User: How can an antibody cover a largely helical surface where greasy side chains sit among charged and polar ones? The target is a Photobacterium transposase DDE domain-containing protein.

Target: MKQAASCYQAFFSAEDRFLNPHIVPGFEPDVIVDFIQSGLTLAGCYQSGTQMPNPLLQELFLRRVFFNLLQAINHRGHSRIFRRVCWDYLHCPLLALKKFYGNSEDGRRRFQRLQREIRQVQHSSGF

Starting antibody Fv: VH: QVQLQHSGGGLEQPGGSLRISCAASGFTVRSYKMSWVRQAPGKGLQWVSTIEAGVDVTHYADSVRGRFTVSRDTSKNMVYLQMNSLRVEDTALYYCVKGGYKFGFWGQGTLVTVSS VL: DIQMTQSPATLSVSPGETVTLSCRASQSVIKFLAWYRHKAGQAPMILVSGASSRASGAPARFSGSGYGTEFTLTITSLQSEDFAVYYCLQTLQYPFTFGQGTKVEVK

Computed backbone of the complex, before any changes:
Amino acid sequence: MKQAASCYQAFFSAEDRFLNPHIVPGFEPDVIVDFIQSGLTLAGCYQSGTQMPNPLLQELFLRRVFFNLLQAINHRGHSRIFRRVCWDYLHCPLLALKKFYGNSEDGRRRFQRLQREIRQVQHSSGF
Amino acid sequence: QVQLQHSGGGLEQPGGSLRISCAASGFTVRSYKMSWVRQAPGKGLQWVSTIEAGVDVTHYADSVRGRFTVSRDTSKNMVYLQMNSLRVEDTALYYCVKGGYKFGFWGQGTLVTVSS
Amino acid sequence: DIQMTQSPATLSVSPGETVTLSCRASQSVIKFLAWYRHKAGQAPMILVSGASSRASGAPARFSGSGYGTEFTLTITSLQSEDFAVYYCLQTLQYPFTFGQGTKVEVK
């Protein structure tokens, strides 16, 4: 679908900018927020009730946003300010994943694993 | 210092065309989402279009889709809105907006009037 | 499309008062919500982004809160320049949509 292709283009462009420390000097929350927004938009293309529902792809892109932020928070190659902004926005994909996993016993266990990942990164990064 | 300078507004007839422009200084337009927002007389703010950062992906409000085209010229650090098949309801003050979370910076706007 | 509904439509208050403006989304926008002040004859000014992050250059008397579908902007100790129209904007998904505005006017 042409809409999905545009979502992929926007997401991969935003992800490349997010992962490339040479593009953005200093404190640049737009790079981080654009990455999150484009990733959530792409995952939304696969949400139930859309033209192409696919829960596996929806989960994959939600998790890709979440874990890319976690990796950036724990990556010493990034400035403290960049890592702090990633930390401050981590709840955006986290809460989208909470909604996705729902209230089932399995869903609660999957969400609890994400919370454990956050605690480990918080401890190792000092946030 | 971030600045957004508008140009190209004016009076047109229904069915006519007009291009409005936004010259940016203090930042590189390709590095940010750039948006157009308009306000018709006596009405609230309405998002019109956005061009994505770093890639030529564009988005439009339903009311302008197929008639308006947002673009940028990176060498001149300019954003454009080409408005074709103008209608009376397109009469508005058009703002160029730098996307972003630190400032969300708006130009002063340019008036477009569509009247027979 | 996500509809943004602001309340009240008009608020008549005196300088120095504390006011709270509301914005409701028809479906969750998570924290992709910004607030603007629009004074007649001037460009809109961003006050808050990310639902609760006060924008650089915005006076400290402005604070935002909310998540999901319910958002508020609080203005403490209202100043003369705060008599204006206030808009919320969601930027989670296209089309980006503004609320219809809340006019804050002098009593």
């Amino acid at each position: 679908m042409k809409q999905a292709a545009s979502c992929y283009q926007a997401f991969f462009s935003a992800e490349d900018r997010f992962l490339n420390p040479h593009i953005v000097p200093g404190f640049e929350p737009d790079v981080i927020v654009d990455f999150i927004q484009s990733g959530l938009t792409l995952a939304g293309c696969y949400q139930s009730g859309t033209q192409m529902p696919n829960p596996l792809l929806q989960e994959l892109f939600l998790r890709r946003v979440f874990f890319n932020l976690l990796q950036a928070i724990n990556h010493r190659g990034h400035s403290r300010i960049f890592r702090r902004v990633c930390w401050d926005y981590l709840h955006c994909p986290l809460l989208a994943l909470k909604k996705f996993y729902g209230n089932s016993e399995d869903g609660r266990r999957r969400f609890q694993r994400l919370q454990r990942e956050i605690r480990q990164v918080q401890h190792s990064s000092g946030f | 210092q971030v600045q957004l300078q508008h140009s190209g507004g004016g009076l047109e007839q229904p069915g006519g065309s007009l291009r409005i422009s936004c010259a940016a200084s203090g930042f590189t337009v390709r590095s940010y989402k750039m948006s157009w927002v308009r306000q018709a007389p006596g009405k609230g703010l309405q998002w019109v279009s956005t061009i994505e950062a770093g890639v030529d992906v564009t988005h439009y409000a339903d009311s302008v889709r197929g008639r308006f085209t947002v673009s940028r010229d990176t060498s001149k650090n300019m954003v454009y809105l080409q408005m074709n098949s103008l209608r009376v309801e397109d009469t508005a003050l058009y703002y160029c907006v730098k996307g972003g979370y630190k400032f969300g910076f708006w130009g002063q706007g340019t008036l477009v009037t569509v009247s027979s | 499309d996500i509809q943004m509904t602001q309340s009240p439509a008009t608020l008549s208050v005196s300088p120095g008062e504390t006011v709270t403006l509301s914005c409701r989304a028809s479906q969750s926008v998570i924290k992709f919500l910004a607030w603007y002040r629009h004074k007649a004859g001037q460009a809109p000014m961003i006050l808050v982004s990310g639902a609760s992050s006060r924008a650089s250059g915005a006076p400290a008397r402005f604070s935002g809160s909310g998540y999901g579908t319910e958002f508020t902007l609080t203005i403490t100790s209202l100043q003369s320049e705060d008599f204006a129209v206030y808009y919320c904007l969601q930027t989670l998904q296209y089309p980006f949509t503004f609320g219809q505005g809340t006019k804050v006017e002098v009593k």

Advisor: It must bury nonpolar surface without stranding polar groups. Every structure and binding effect here is computed, not measured. Numbering runs sequentially along each chain.

User: I need a binder at least as good as the parent, our best so far. Does isoleucine in place of heavy-chain Val57, with arginine in place of light-chain Phe32, clear that bar?

Advisor: No, it is predicted to fall far short, with no reliable pose. Val57 meets target Ser6 and Gln9, while Phe32 covers target Val33, Ile36, Gln37 and Cys92. That mostly nonpolar patch probably suits a charge poorly, though either swap could be responsible.

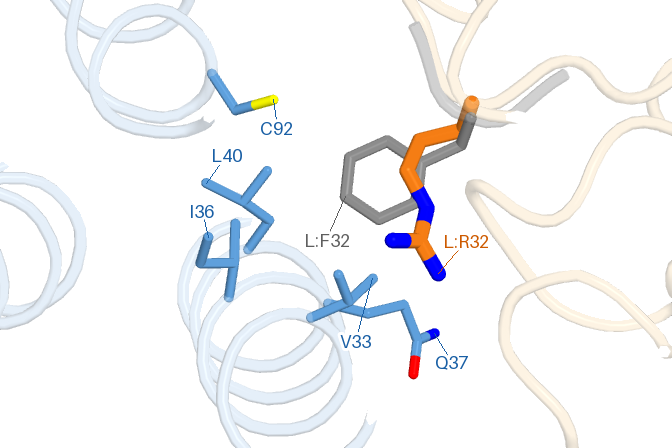
Arginine (orange) in place of light-chain Phe32 (gray), overlaid on the parent's pose near target Val33, Ile36, Gln37 and Cys92 (blue). Only one of the repeated predictions is pictured each time, with dashes for its possible hydrogen bonds; a bond that most other predictions lack is treated as absent in the text.

User: Should I expect lysine in place of heavy-chain Ser31, with arginine in place of light-chain Gln93, to boost binding?

Advisor: Yes, a boost is predicted, making this the parent. Like serine, Lys31 grazes target Arg17, and it adds His22. Position 93 trades a faint contact with target Gln37 for Gly44 and Gln47. The gain may be indirect: heavy-chain Lys98 now meets target Phe27 and forms a salt bridge with Asp30.

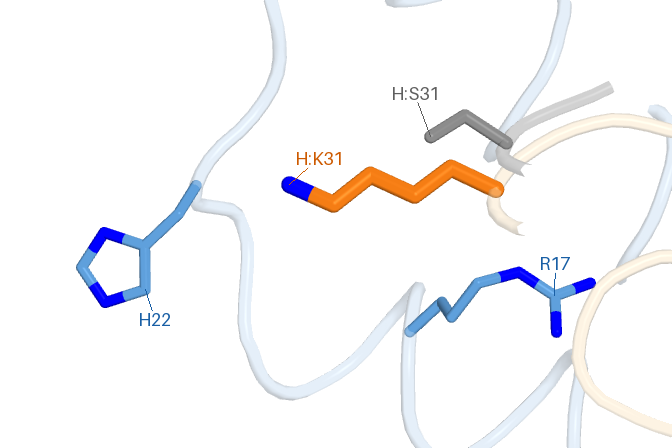
Lysine in place of heavy-chain Ser31, with target Arg17 and His22.

User: How should isoleucine in place of heavy-chain Gly26, with tyrosine in place of light-chain Thr91, rank against the parent?

Advisor: Below it in predicted binding. Tyr91 rests against target Val33, whereas threonine only brushed Gln37. But position 26 and heavy-chain Tyr32 and Lys98 all lose target Phe27, and the salt bridge goes, which plausibly outweighs the gain.

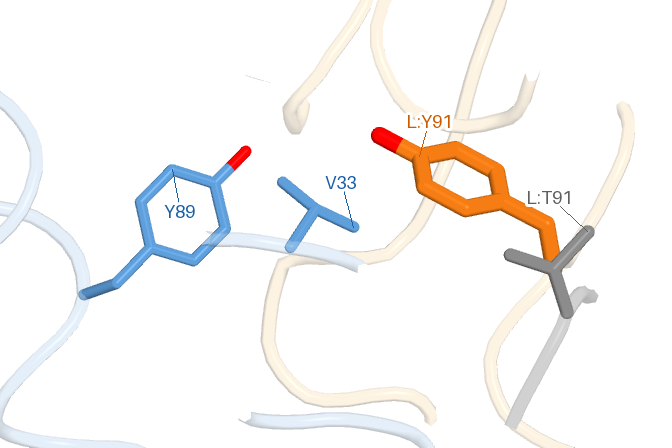
Tyrosine in place of light-chain Thr91, with target Val33 and Tyr89.

User: Does proline in place of heavy-chain Gly99, with leucine in place of light-chain Ile30, at least match the parent?

Advisor: Yes, it is predicted to surpass it and becomes the parent. Proline skims target Asp30, where glycine had no lasting contact, and leucine keeps target Cys92. Heavy-chain Tyr101 regains a backbone hydrogen bond to Asp30, and light-chain Phe32 regains target Ile36. Proline may stiffen its loop, but neither swap is isolated.

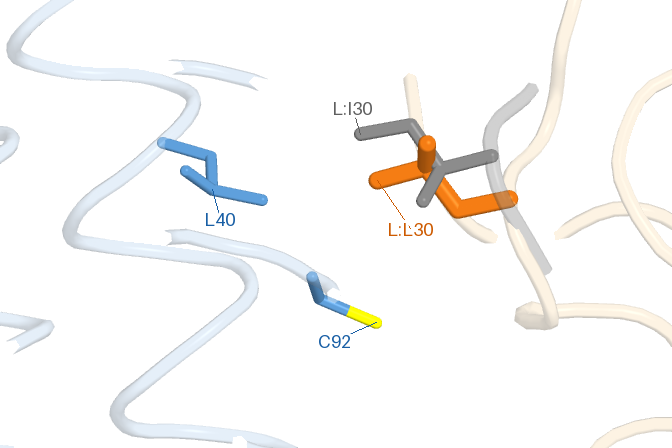
Leucine in place of light-chain Ile30, with target Leu40 and Cys92.

User: Should valine in place of heavy-chain Glu52, with alanine in place of light-chain Lys31, improve binding?

Advisor: No, expect a steep decline. Lys31 hydrogen-bonds to the backbone of target Asp88 and lies along Tyr89 and Cys92; alanine cannot make that bond and only grazes His91 and Cys92. Valine loosens the contact with target Ala10, and heavy-chain Lys33 loses its hydrogen bond to target Gln37.

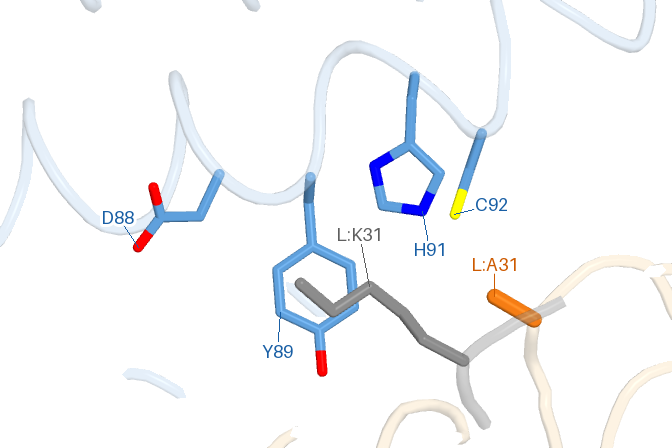
Alanine in place of light-chain Lys31, with target Asp88, Tyr89, His91 and Cys92.

User: Where does the mutant with isoleucine in place of light-chain Leu30 and leucine in place of light-chain Phe96 rank?

Advisor: Far below the parent, by prediction. Isoleucine still meets target Cys92, and position 96 loses only a light touch on target Gln37. These contacts don't explain so large a drop.

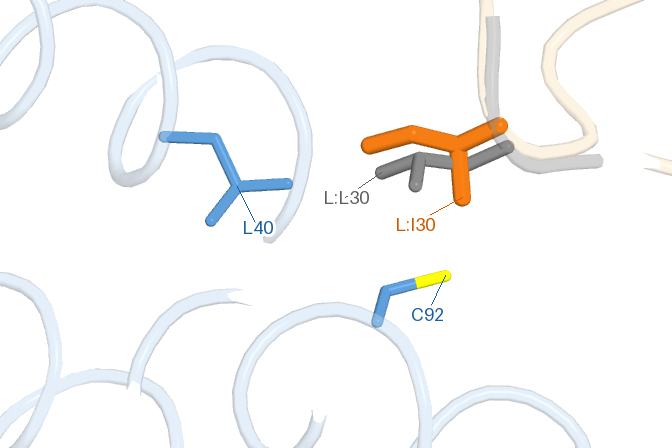
Isoleucine in place of light-chain Leu30, with target Leu40 and Cys92.

User: Is alanine in place of heavy-chain Tyr101, with proline in place of light-chain Lys31, as good as the parent?

Advisor: No, it is modelled as far weaker. Alanine keeps target Pro29, Val33 and the backbone bond to Asp30, but misses Tyr89. Proline retains only target Cys92, giving up Asp88 and Tyr89. Both chains thus release the same aromatic ring.

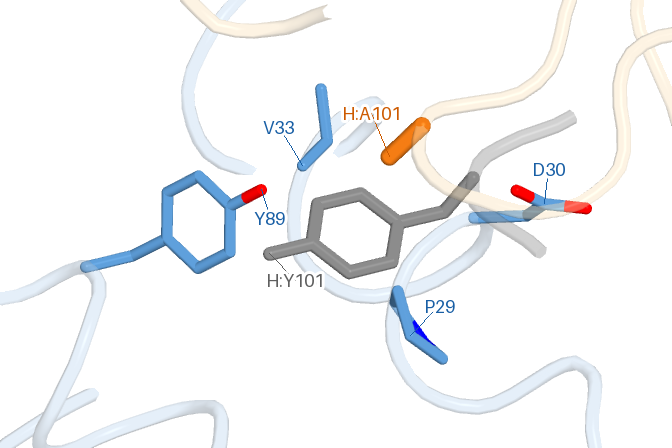
Alanine in place of heavy-chain Tyr101, with target Pro29, Asp30, Val33 and Tyr89.

User: Would tryptophan in place of heavy-chain Tyr101, with leucine in place of light-chain Tyr94, strengthen binding?

Advisor: No, a large decline is predicted. Tryptophan keeps target Pro29, Asp30 and Tyr89 but loses Val33, perhaps because the wider ring sits differently. Position 94 loses its faint contact with target Gln37, and light-chain Phe32 also slips off Gln37.

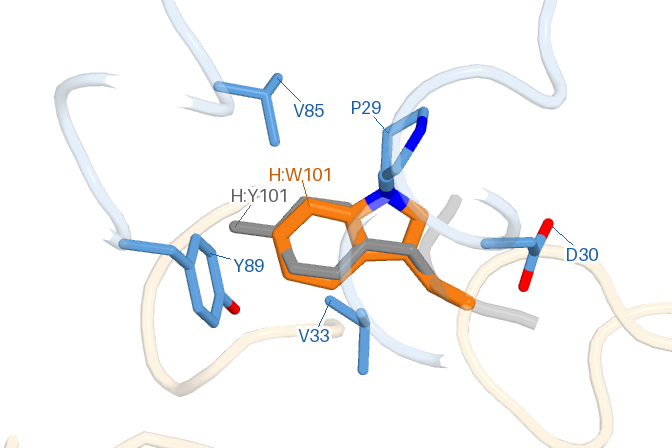
Tryptophan in place of heavy-chain Tyr101, with target Pro29, Asp30, Val33, Val85 and Tyr89.

User: How does leucine in place of heavy-chain Tyr101, with phenylalanine in place of light-chain Leu92, rank?

Advisor: Below the parent in the predictions. Leucine retains tyrosine's partners, while Phe92 keeps the backbone bond to target Gln37 and adds Leu40. The contacts leave the decline unexplained, though a flat ring may fit position 101 better.

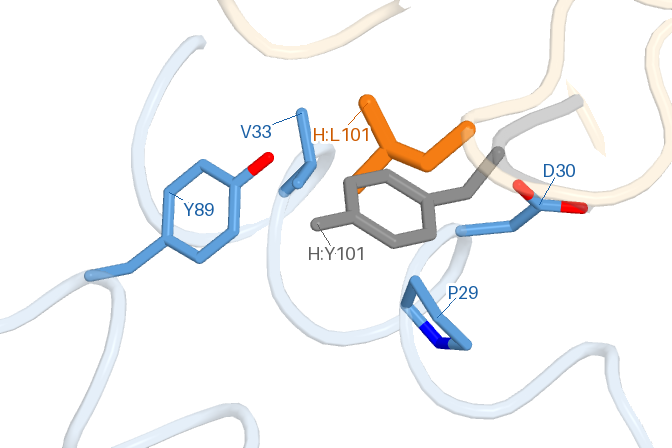
Leucine in place of heavy-chain Tyr101, with target Pro29, Asp30, Val33 and Tyr89.

User: Does proline in place of heavy-chain Glu52, with alanine in place of heavy-chain Tyr101, meet the parent's standard?

Advisor: No, it is predicted to fall far short, without a dependable pose. Proline might distort the loop facing target Ala10, while alanine removes the ring that spans target Pro29, Val33 and Tyr89.

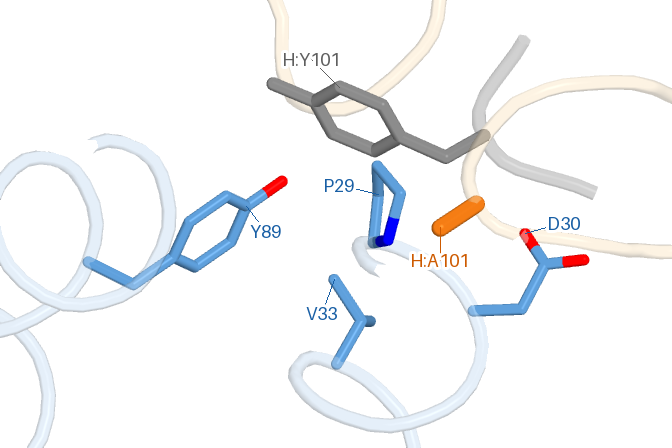
Alanine in place of heavy-chain Tyr101, overlaid on the parent's pose near target Pro29, Asp30, Val33 and Tyr89.

User: Should I expect a boost from arginine in place of both heavy-chain Pro99 and light-chain Leu92?

Advisor: No, expect a sharp decline. Arg99, like proline, only skims target Asp30, forming no salt bridge. Arg92 loses the backbone bond to target Gln37, merely brushing it and Thr41, although light-chain Thr91 takes over that bond. The added charges apparently find no good partners.

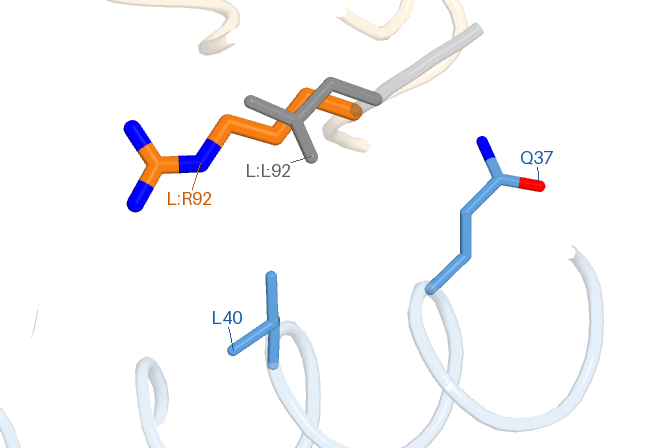
Arginine in place of light-chain Leu92, with target Gln37 and Leu40.

User: Where would you rank arginine in place of heavy-chain Glu52, with leucine in place of light-chain Phe32?

Advisor: Far below the parent, as computed, and with no trustworthy pose. Arginine reverses the charge beside target Ala10, and leucine offers less surface to target Val33, Ile36 and Gln37. Either could unseat the antibody.

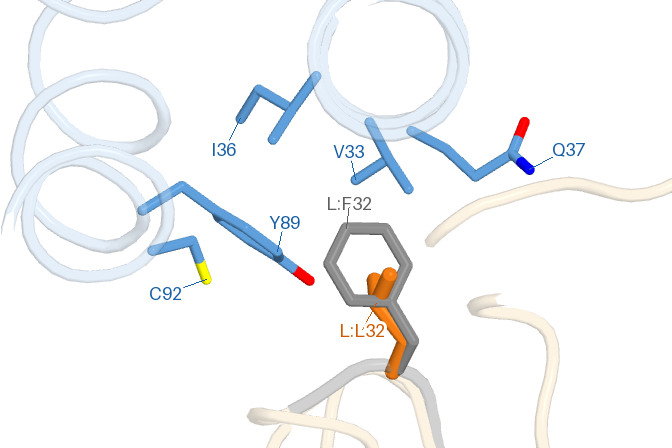
Leucine in place of light-chain Phe32, overlaid on the parent's pose near target Val33, Ile36, Gln37, Tyr89 and Cys92.

User: Does arginine in place of both heavy-chain Lys31 and light-chain Leu30 clear the parent's bar?

Advisor: No, it is predicted to miss badly, and its placement is uncertain. The heavy-chain swap preserves charge where lysine only grazes target Arg17. Putting a charge where leucine covers target Cys92 seems the likelier problem.

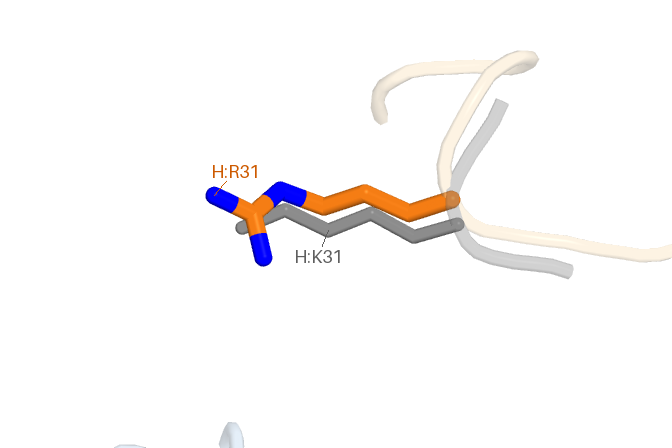
Arginine in place of heavy-chain Lys31, overlaid on the parent's pose, with no target residue close enough to draw.

User: Will alanine in place of heavy-chain Tyr101, with isoleucine in place of light-chain Lys31, help binding?

Advisor: No, expect a large decline. Alanine again loses target Tyr89. Isoleucine keeps Tyr89 and Cys92 but cannot hydrogen-bond to Asp88. A new backbone bond from light-chain Leu92 to target Thr41 apparently fails to compensate.

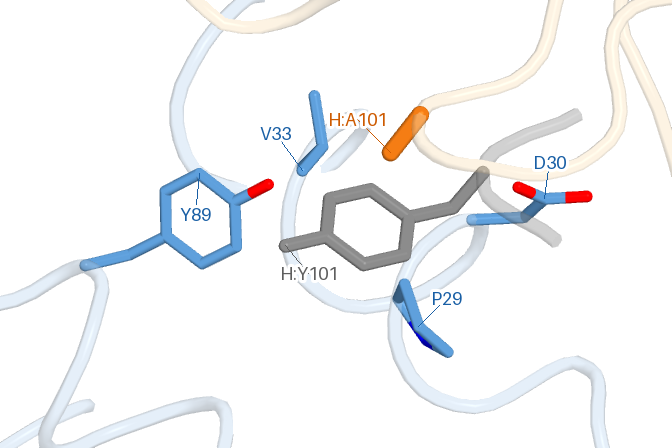
Alanine in place of heavy-chain Tyr101, with target Pro29, Asp30, Val33 and Tyr89.

User: How should phenylalanine in place of both heavy-chain Tyr32 and light-chain Tyr94 rank?

Advisor: Above the parent in predicted binding, so both swaps stay. Heavy-chain Phe32 keeps target Phe27 and adds Val24 and Asp30, while Phe94 still just brushes target Gln37. Shedding a hydroxyl may let ring 32 settle closer, though the swaps are not separated.

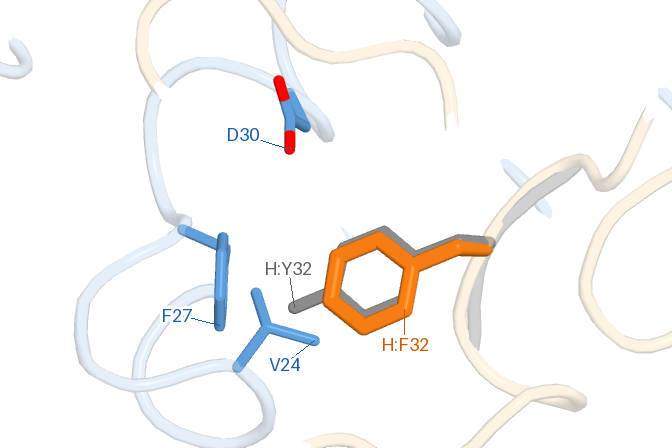
Phenylalanine in place of heavy-chain Tyr32, with target Val24, Phe27 and Asp30.

User: Which design is best overall, and what does this target want?

Advisor: That last mutant, predicted to bind far better than the start. It carries new heavy-chain Lys31, Phe32 and Pro99, and light-chain Leu30, Arg93 and Phe94.

Final sequences: VH: QVQLQHSGGGLEQPGGSLRISCAASGFTVRKFKMSWVRQAPGKGLQWVSTIEAGVDVTHYADSVRGRFTVSRDTSKNMVYLQMNSLRVEDTALYYCVKPGYKFGFWGQGTLVTVSS VL: DIQMTQSPATLSVSPGETVTLSCRASQSVLKFLAWYRHKAGQAPMILVSGASSRASGAPARFSGSGYGTEFTLTITSLQSEDFAVYYCLQTLRFPFTFGQGTKVEVK

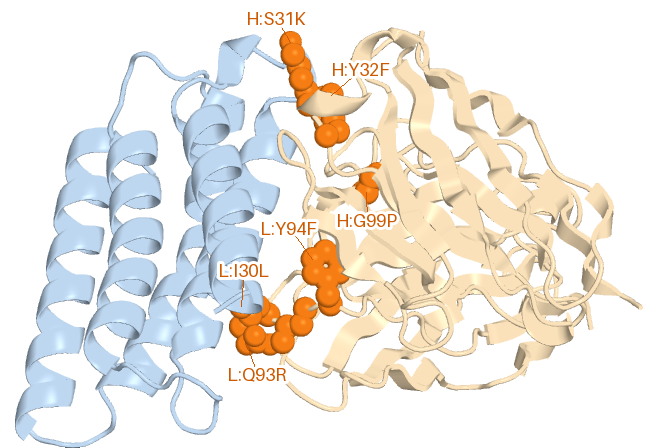
The final complex, target pale blue and binder pale orange, with side chains that differ from the start as orange spheres.

The predictions favor rings on the nonpolar patches: heavy-chain Phe32 and Phe103 at target Phe27, heavy-chain Tyr101 across target Pro29, Val33, Val85 and Tyr89, and light-chain Phe32 over target Val33 and Ile36. Light-chain Leu30 covers target Cys92, and heavy-chain Glu52 meets target Ala10.

They also favor lysines with definite partners: heavy-chain Lys98 with target Asp30, heavy-chain Lys33 with target Gln37, and heavy-chain and light-chain Lys31 with the backbones of target Ile23 and Asp88, respectively. Backbone bonds from heavy-chain Tyr101 to Asp30 and light-chain Leu92 to Gln37 reinforce these.

Since every swap comes paired, the cautions are inferences: avoid arginine at light-chain positions 30, 32 and 92, resizing heavy-chain Tyr101 or light-chain Phe32, and replacing heavy-chain Glu52 or light-chain Lys31.